An isoleucine on an accessible β-strand marks the binding site on the target, a DUF6795 domain-containing protein from Shewanella. The binder is a 126-residue nanobody (VHH). In the starting design, its CDR3 runs beside this isoleucine and pairs with the strand through backbone hydrogen bonds, while CDR1 and CDR2 lie against neighbouring strands. All structures and outcomes described here are predictions from a structural model, plausible but unverified by measurement.

Target sequence: MFDFLKKYDVHLSPEVHGVITLNGLPVEGITVERNLNYDKVYIDKTATDKEGKFHFPEINIRSRRPGKMLDETRNRQAIFAYYNNADYLLWLTTTDSVKPIKKFSEILNNLVCELTSPEMSYYLTNDEHPDFPYPVKSICHFVNEQPI

Starting binder sequence: EVQLVESGGGVVQPGGSLRLSCAASGFTFSRAVAYWYRQAAGIERELIASIFPFDLKEYVKSVKGRFTISRDNSENTMYLQMNSLRAEDTGLYYCAKYGDSSGSKPGALGVGEEYWGQGTLVTVSS

Predicted complex (target, then binder):
């Protein structure tokens, strides 16, 4: 039948756990926003606790967009922290996948973000397809990944 | 209140250029996540360009390399520079911003409240 009527499972974001520090000390009460864009924009917010920790749940949706003939799959993930009238980029990437990415689940399960750190660009390693690394921008530290 | 006003549309020959503007009030474009969409007759609106904090820019394949999204914080205005225009680029162009909605409460996911301009018409004559 017509594929544009079918709904598909789309993975928007893995669960996220992170910690935010300022000069090495945890910062409570920082607002953190996750902005996910695929067929619509999905937004959730949280705040850092006394240990500077924040988290977001995994997000999956049902969408007709994968069945559309002219669709270019663009799954955009952004996470920002707002502190002292400034914003800080914790995670920014765009993928062409509607399925979970193991590397993202691993890295996003333990973000470590120091507010004085500069924003860096990364090509995160893709163990399954080494020729297609994952471009990411962030102020956070990623174990065993080097900035560009 | 959030308002977005597009301008700069018009009629242009294939291969030509246009620059669209999206003037904002009620919020600032500095580091905001904002979008350009277009709509051809009889088709759903299509996201074509996004601008994220730190001037990260993303484009759909059909416009990548020809269109450039940007913003000017001093004028609180977002732009879309369109080069090498083709007949298939004909359509109504909207700027958009998604704001907080039912997901503004901690831990709750919301579909962002959509703010759209009126649209500006781009016609590329063949």
């Amino acid at each position: 039948m017509f594929d544009f009527l079918k709904k598909y499972d789309v993975h928007l974001s893995p669960e996220v756990h992170g910690v935010i520090t300022l000069n090495g000390l945890p910062v409570e009460g920082i607002t953190v926003e996750r902005n996910l864009n695929y067929d619509k924009v999905y937004i959730d917010k949280t705040a850092t606790d006394k240990e500077g920790k924040f988290h977001f749940p995994e997000i999956n949706i049902r969408s007709r967009r994968p069945g559309k003939m002219l669709d270019e799959t663009r799954n955009r993930q952004a996470i920002f922290a707002y502190y002292n009238n400034a914003d800080y980029l914790l995670w920014l990437t765009t993928t062409d996948s509607v399925k979970p990415i193991k590397k993202f689940s691993e890295i996003l399960n333990n973000l470590v973000c120091e507010l004085t750190s500069p924003e860096m660009s990364y090509y995160l390693t893709n163990d399954e397809h080494p020729d297609f690394p994952y471009p990411v921008k962030s102020i956070c530290h990623f174990v065993n990944e080097q900035p560009i | 209140e959030v308002q977005l006003v597009e301008s700069g549309g018009g009629v242009v020959q294939p291969g030509g250029s246009l620059r669209l503007s999206c003037a904002a009030s009620g919020f600032t474009f500095s580091r905001a996540v904002a979008y350009w969409y277009r709509q051809a007759a009889g088709i759903e609106r299509e996201l074509i360009a996004s601008i994220f904090p730190f001037d990260l820019k993303e484009y759909v394949k059909s416009v990548k390399g020809r269109f450039t999204i940007s913003r000017d914080n001093s004028e609180n205005t977002m732009y879309l520079q369109m080069n090498s225009l083709r007949a298939e680029d004909t359509g109504l162009y909207y700027c958009a911003k998604y704001g907080d909605s039912s997901g503004s409460k901690p831990g709750a996911l919301g579909v962002g409240e959509e703010y759209w301009g009126q649209g500006t018409l781009v016609t590329v004559s063949s």

Residues are numbered sequentially along each chain, without an antibody numbering scheme. Each variant is made from, and compared with, the best design so far, called the reference. Initially this is the starting design.

D100G+V111N changes two CDR3 residues. Binder D100 forms a salt bridge with target K45 and lies near the like-charged target E33, while binder V111 packs against target K40 and Y42. With both substitutions included, the binder is predicted to track the reference closely, and the pair is not kept. G100 only grazes target I43, as N111 does target K40. Binder G107 loses its backbone hydrogen bond with target K45, but binder Y98 now meets target I43, and binder P106 meets target T46 and F56. These losses and gains may offset each other.

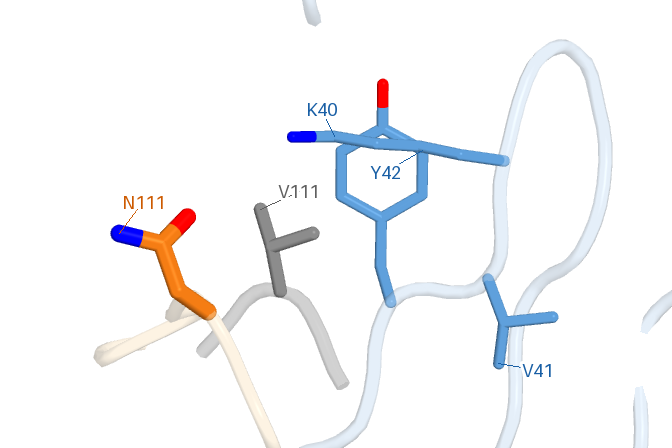
V111N beside target K40, V41 and Y42, with the old side chain in gray, the new one in orange and target residues in blue. Here and below, any dashes link polar atoms that lie close in one sampled model; only those that persist from model to model count as bonds in the text.

F54G removes a CDR2 ring that rests on target D87, Y88 and L89. In this binder, the substitution leaves predicted binding about the same, and the reference stands. G54 makes no consistent contact with the target. The lost packing would suggest a penalty, so the contacts do not explain the result, although this patch may simply contribute little.

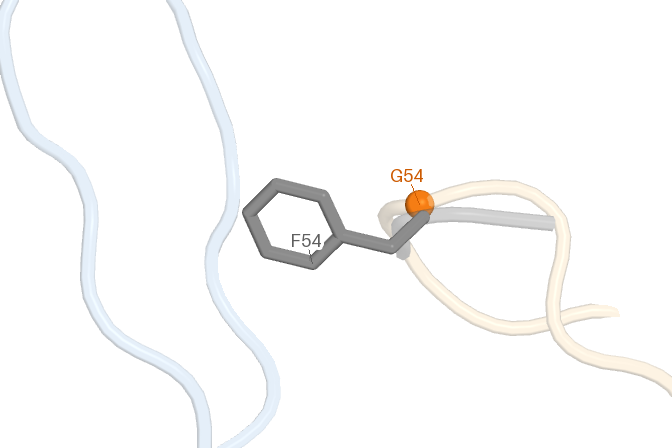
F54G, with the old binder laid onto the new pose and no target residue near enough to draw.

V33Y+E58Y places tyrosines in CDR1 and CDR2. Binder V33 lightly touches target N35, and binder E58 forms a salt bridge with target R74. Against the target, the pair makes for a worse predicted binder and is set aside. The variant cannot be placed on the target with confidence. Crowding at position 33 and loss of the charge pair at position 58 are both plausible causes, and the two cannot be separated.

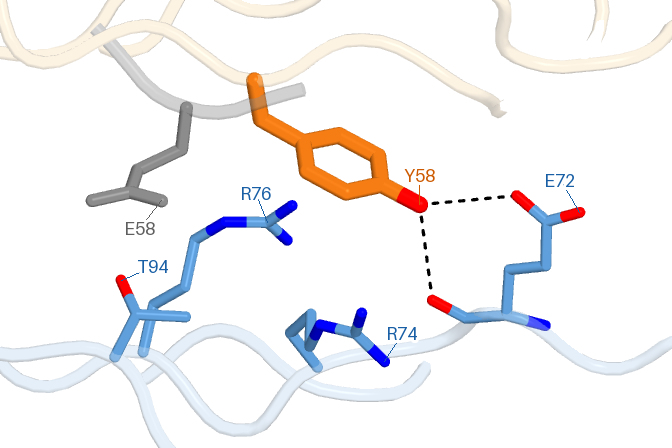
E58Y with target E72, R74, R76 and T94.

Y59W enlarges an aromatic CDR2 residue that has no persistent contact with the target. The substitution moves predicted binding essentially nowhere and is not carried forward. W59 also stays clear of the target, although binder P53 loses its packing against target F80. A side chain outside the interface probably has little opportunity to contribute, even with a larger ring.

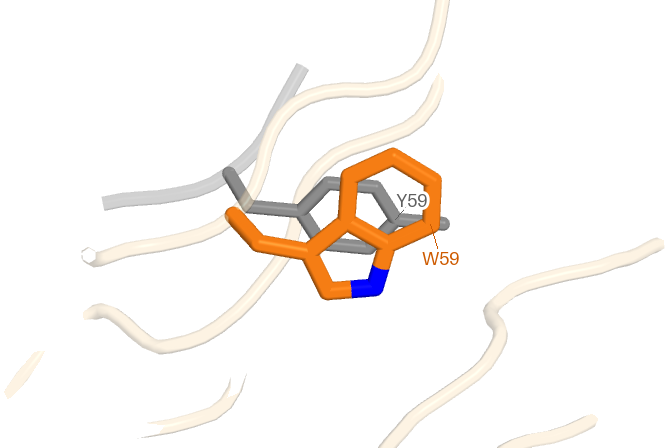
Y59W, with no target residue within drawing distance.

G99R puts a long, charged side chain on a CDR3 glycine that just brushes target I43. With it in place, the binder is expected to bind the target less well, so G99 stays. No reliable arrangement of the complex emerges. Arginine may lack room here, or the loop may need a backbone shape that glycine adopts more easily.

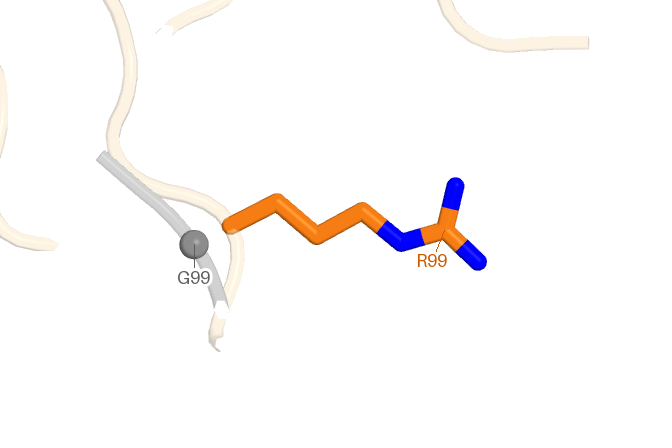
G99R, with no target residue close enough to be shown.

Y35S+L109H alters CDR1 and CDR3 together. Binder Y35 hydrogen-bonds to target N37, and binder L109 nestles among target Y42, I43, D44 and I59. As long as both substitutions are present, the binder is predicted to underperform the reference, which is retained. The position of the variant on the target is uncertain. Serine is probably too short to reach target N37, and histidine is a more polar occupant of a partly hydrophobic patch, but either or both could be responsible.

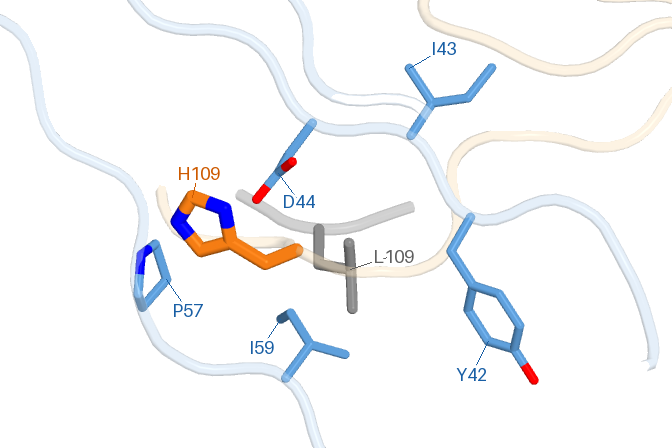
L109H among target Y42, I43, D44, P57 and I59.

Y98T replaces a CDR3 aromatic ring that lies against target V41 with a small, branched side chain. In this binder, the substitution sharply reduces predicted binding and is rejected. The model no longer settles on a binding geometry. Threonine probably cannot cover target V41 as the ring does, and the ring may also support the shape of CDR3.

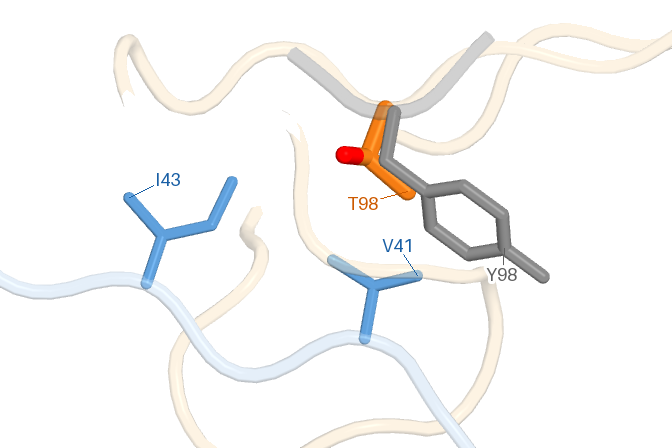
Y98T with target V41 and I43, the variant laid onto the pose of the earlier design.

S104V makes a small CDR3 residue hydrophobic where it has only marginal contact with target K45. Against the target, this makes for a better predicted binder, and the variant becomes the reference. V104 packs against target I43 and K45, and its backbone hydrogen-bonds to the latter. Binder S101 gains a hydrogen bond to target E33 and a backbone hydrogen bond to target K45, and binder V33 now meets target V41. Binder D100 loses both its salt bridge with target K45 and its unfavorable proximity to target E33, while binder F54 leaves target Y88. Valine likely suits the nonpolar surface formed by the isoleucine and the aliphatic stem of the lysine, helping the surrounding loop to settle.

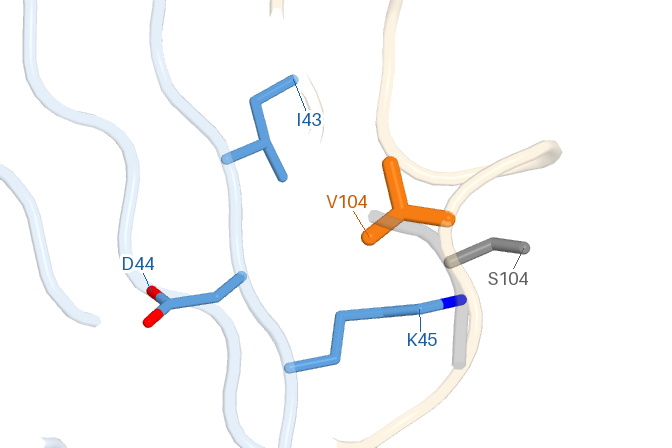
S104V with target I43, D44 and K45.

V104Q exchanges that valine, with its packing on target I43 and K45 and its backbone hydrogen bond, for a longer polar residue. The substitution pushes predicted binding steeply downward, and V104 is retained. The modelled complex is too uncertain for contacts to be assigned. Taken together, serine, valine and glutamine suggest a confined site that tolerates a small polar group, prefers a compact hydrophobic one and accommodates a long amide poorly.

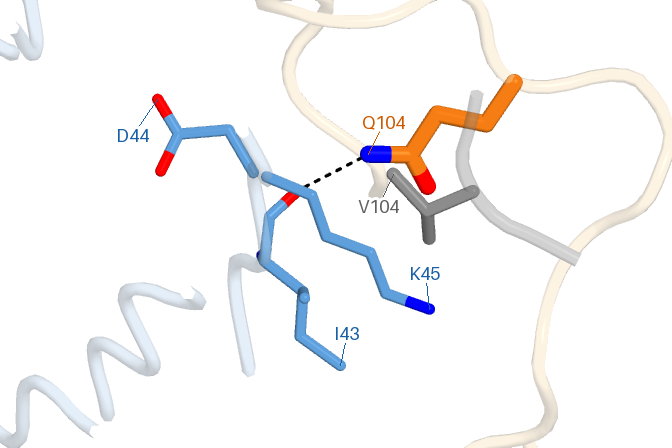
V104Q with target I43, D44 and K45.

S50E+A108N changes two residues with only glancing contacts: S50 in CDR2, near target R76, and A108 in CDR3, near target I43, D44 and K45. With the pair in place, the binder is predicted to bind the target worse, and neither substitution is kept. E50 hydrogen-bonds to target N37 and both packs and forms a salt bridge with target R76, whereas N108 merely skims target I43 and D44. Elsewhere, binder E58 loses its salt bridge with target R74, and binder V33 and F52 lose their packing on target V41 and N37, respectively. The new charge pair may not repay the displaced contacts, though a cost from N108 cannot be excluded.

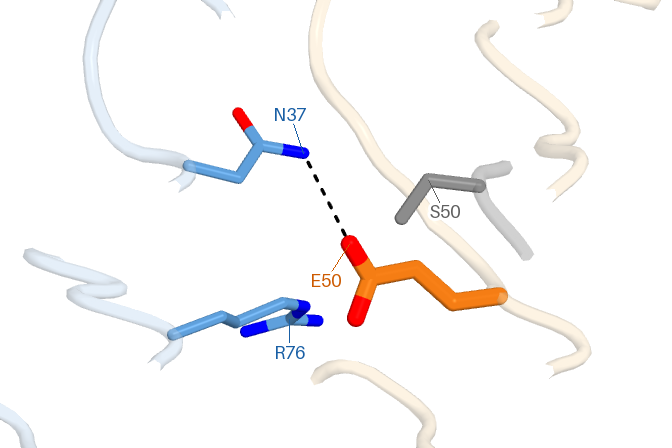
S50E with target N37 and R76.

F52E introduces an acid in place of a CDR2 ring that, in the current reference, spreads across target N35, N37, R76, Q77, A78 and L92. With it included, the binder is expected to stay level with the reference, so F52 remains. E52 forms salt bridges with target R74 and R76, packs against the latter and hydrogen-bonds to target N37. Binder E58 loses a hydrogen bond to target T94. Charge complementarity with the two arginines appears to compensate for the broad packing of the ring.

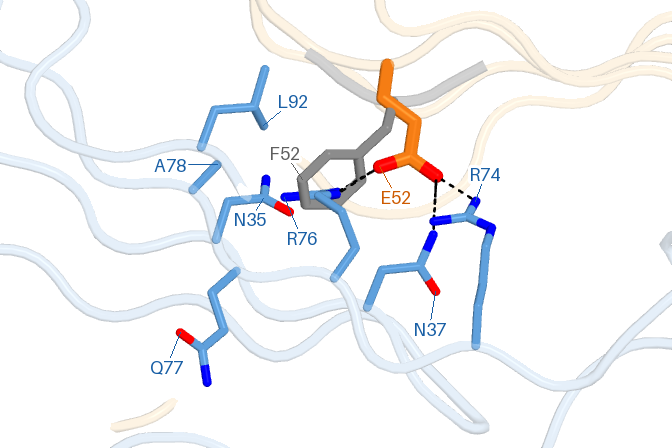
F52E with target N35, N37, R74, R76, Q77, A78 and L92.

G110V adds a side chain to the CDR3 glycine whose backbone pairs with that of target I43. In this binder, the substitution boosts predicted binding and joins S104V in the reference. V110 keeps the same backbone hydrogen bond and adds no contact, so the contacts alone do not account for the gain. One possibility is that β-branched valine favors the extended conformation needed for strand pairing, reducing the cost of ordering the loop.

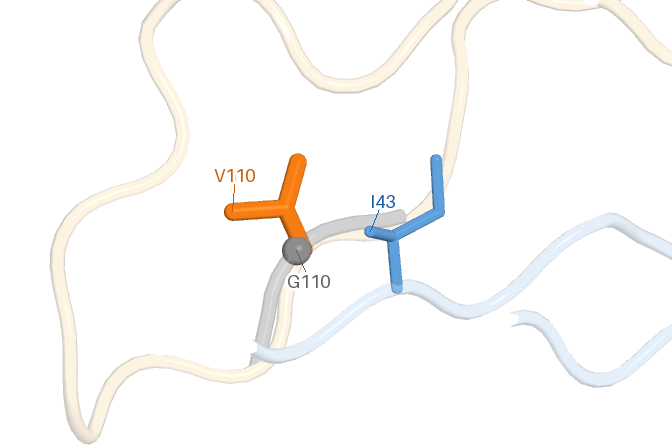
G110V with target I43.

G112L changes the glycine two positions further along CDR3, which shares a backbone hydrogen bond with target V41. Against the target, it makes for a stronger binder in the model and is carried into the reference. L112 preserves that bond and lays its side chain over target V41 and I43. The backbone hydrogen bond from binder V104 to target K45, which is not present in every model, also reappears. Leucine probably helps by covering two hydrophobic side chains that project from the same face of the target strand.

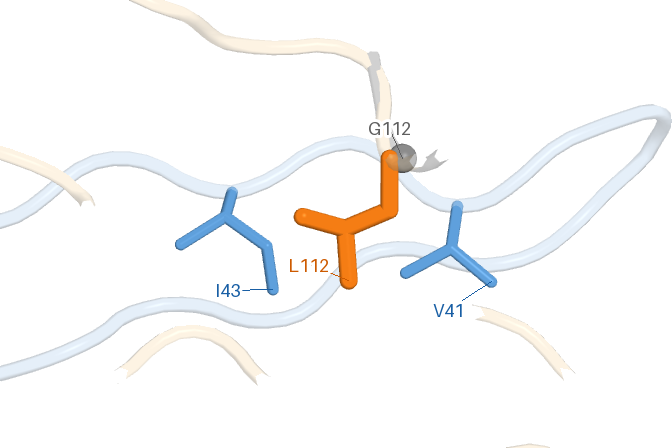
G112L with target V41 and I43.

Y35R puts a positive charge at the CDR1 position that hydrogen-bonds to target N37. The substitution pushes computed binding downward and is not adopted. R35 still bonds to target N37 but sits close to the like-charged target R76. Binder E58 gains a salt bridge with that arginine, while binder S50 loses its hydrogen bond to it and binder F52 lifts away from target N35 and Q77. Repulsion and disturbed packing are likely costs, which suggests that the hydrogen bond alone does not reproduce what tyrosine offers.

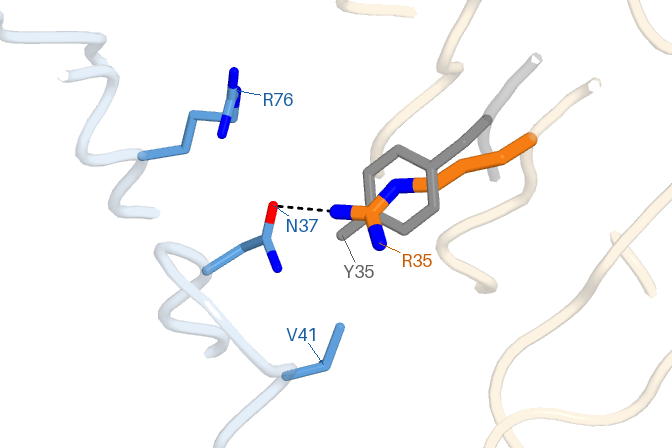
Y35R with target N37, V41 and R76.

L56T shortens a CDR2 side chain that rests against target R76 and L92, and makes it more polar. With it in place, the binder is predicted to bind far worse, and L56 stays. The binder shifts on the target, with T56 now touching target L89 and hydrogen-bonding to target E119. Binder P53 reaches target D87 and binder E58 bonds to target T94, but binder framework residue E46 approaches the like-charged target E72. Binder V33 loses contact with target V41, as binder F52 does with target N35 and N37. Leucine may therefore act as a hydrophobic anchor that holds the surrounding interface in position.

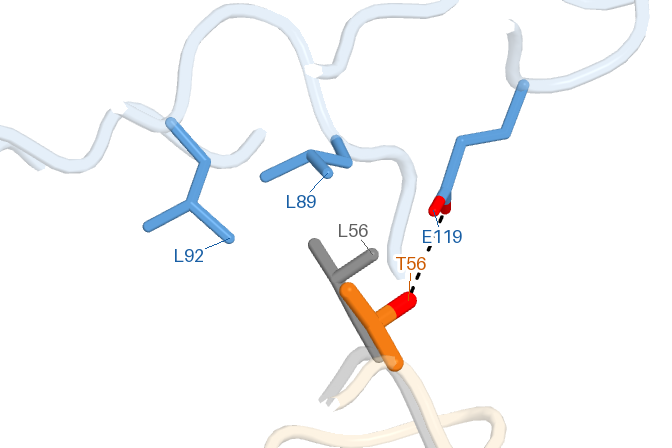
L56T with target L89, L92 and E119, the old binder laid onto the new pose.

S30R+S102E replaces two serines with charged residues. Binder S30 in CDR1 has no stable target contact, and binder S102 in CDR3 only grazes target K45. With both included, the binder is predicted to outbind the reference, and it takes over that role. R30 forms a salt bridge with target D87, and E102 makes a backbone hydrogen bond to target K45. Both charges complement their target neighbours, although no salt bridge is seen for E102. Either substitution, or both, may supply the gain.

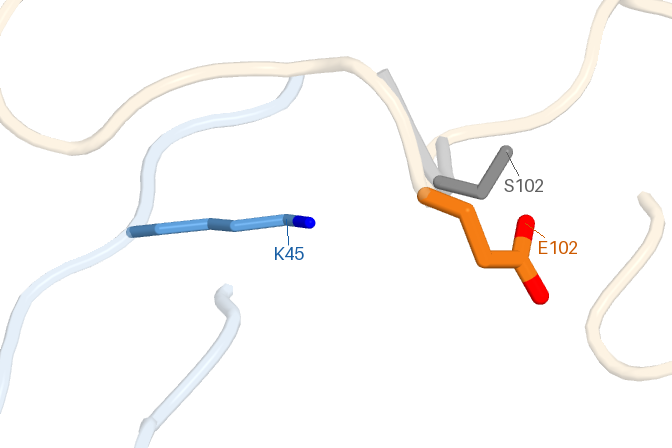
S102E with target K45.

Y98F removes the hydroxyl from the CDR3 ring that now packs against target K40 and V41. In this binder, the substitution does not appreciably alter predicted binding, and the reference keeps Y98. F98 touches the same target residues, and binder L56 picks up packing on target R76. Set beside the large predicted loss with threonine, this suggests that the ring matters and the hydroxyl is dispensable.

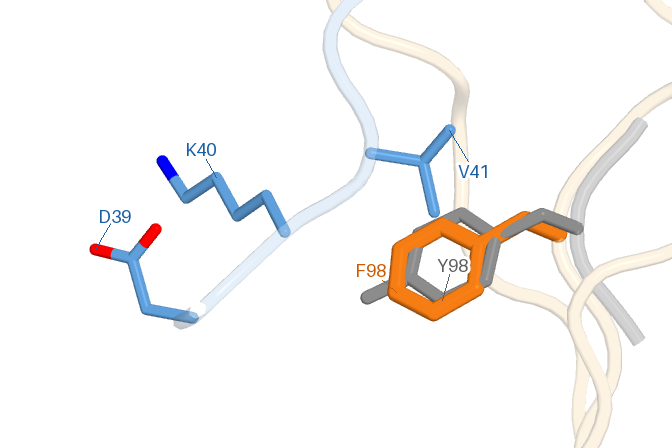
Y98F with target D39, K40 and V41.

The best design of the series carries S30R+S102E+S104V+G110V+G112L. It is predicted to bind far better than the starting design, and its interface is modelled with confidence.

Final binder sequence: EVQLVESGGGVVQPGGSLRLSCAASGFTFRRAVAYWYRQAAGIERELIASIFPFDLKEYVKSVKGRFTISRDNSENTMYLQMNSLRAEDTGLYYCAKYGDSEGVKPGALVVLEEYWGQGTLVTVSS

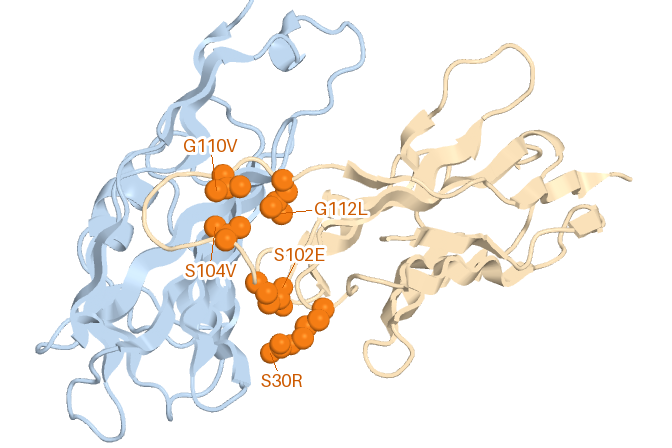
The whole final complex, with the target in pale blue, the binder in pale orange and side chains that differ from the start as orange spheres.

Overall, the predictions favor a binder whose CDR3 pairs with the backbone of target V41, I43 and K45 and covers the nonpolar surface of that strand. On the binder, this means valine at 104, leucine at 112, an aromatic ring at 98, and valine in preference to glycine at 110, possibly for its strand propensity. Binder G99 is best retained, and the best design also keeps L109 against target Y42, D44 and I59. Binder R30 and E102, facing target D87 and K45, are favored as a pair.

On the neighbouring strands, the predictions favor leucine at binder position 56, against target L92, and tyrosine at 35, bonded to target N37. The best design also preserves the salt bridge between binder E58 and target R74. Binder position 52 accepts either phenylalanine or glutamate, and positions 54 and 59 tolerate the substitutions tried. The changes to avoid in the binder are a long polar side chain at 104, threonine at 56 or 98, and arginine at 35 or 99. V33Y+E58Y, Y35S+L109H and S50E+A108N are also disfavored, though only as pairs, and the last shows that a new salt bridge need not improve predicted binding.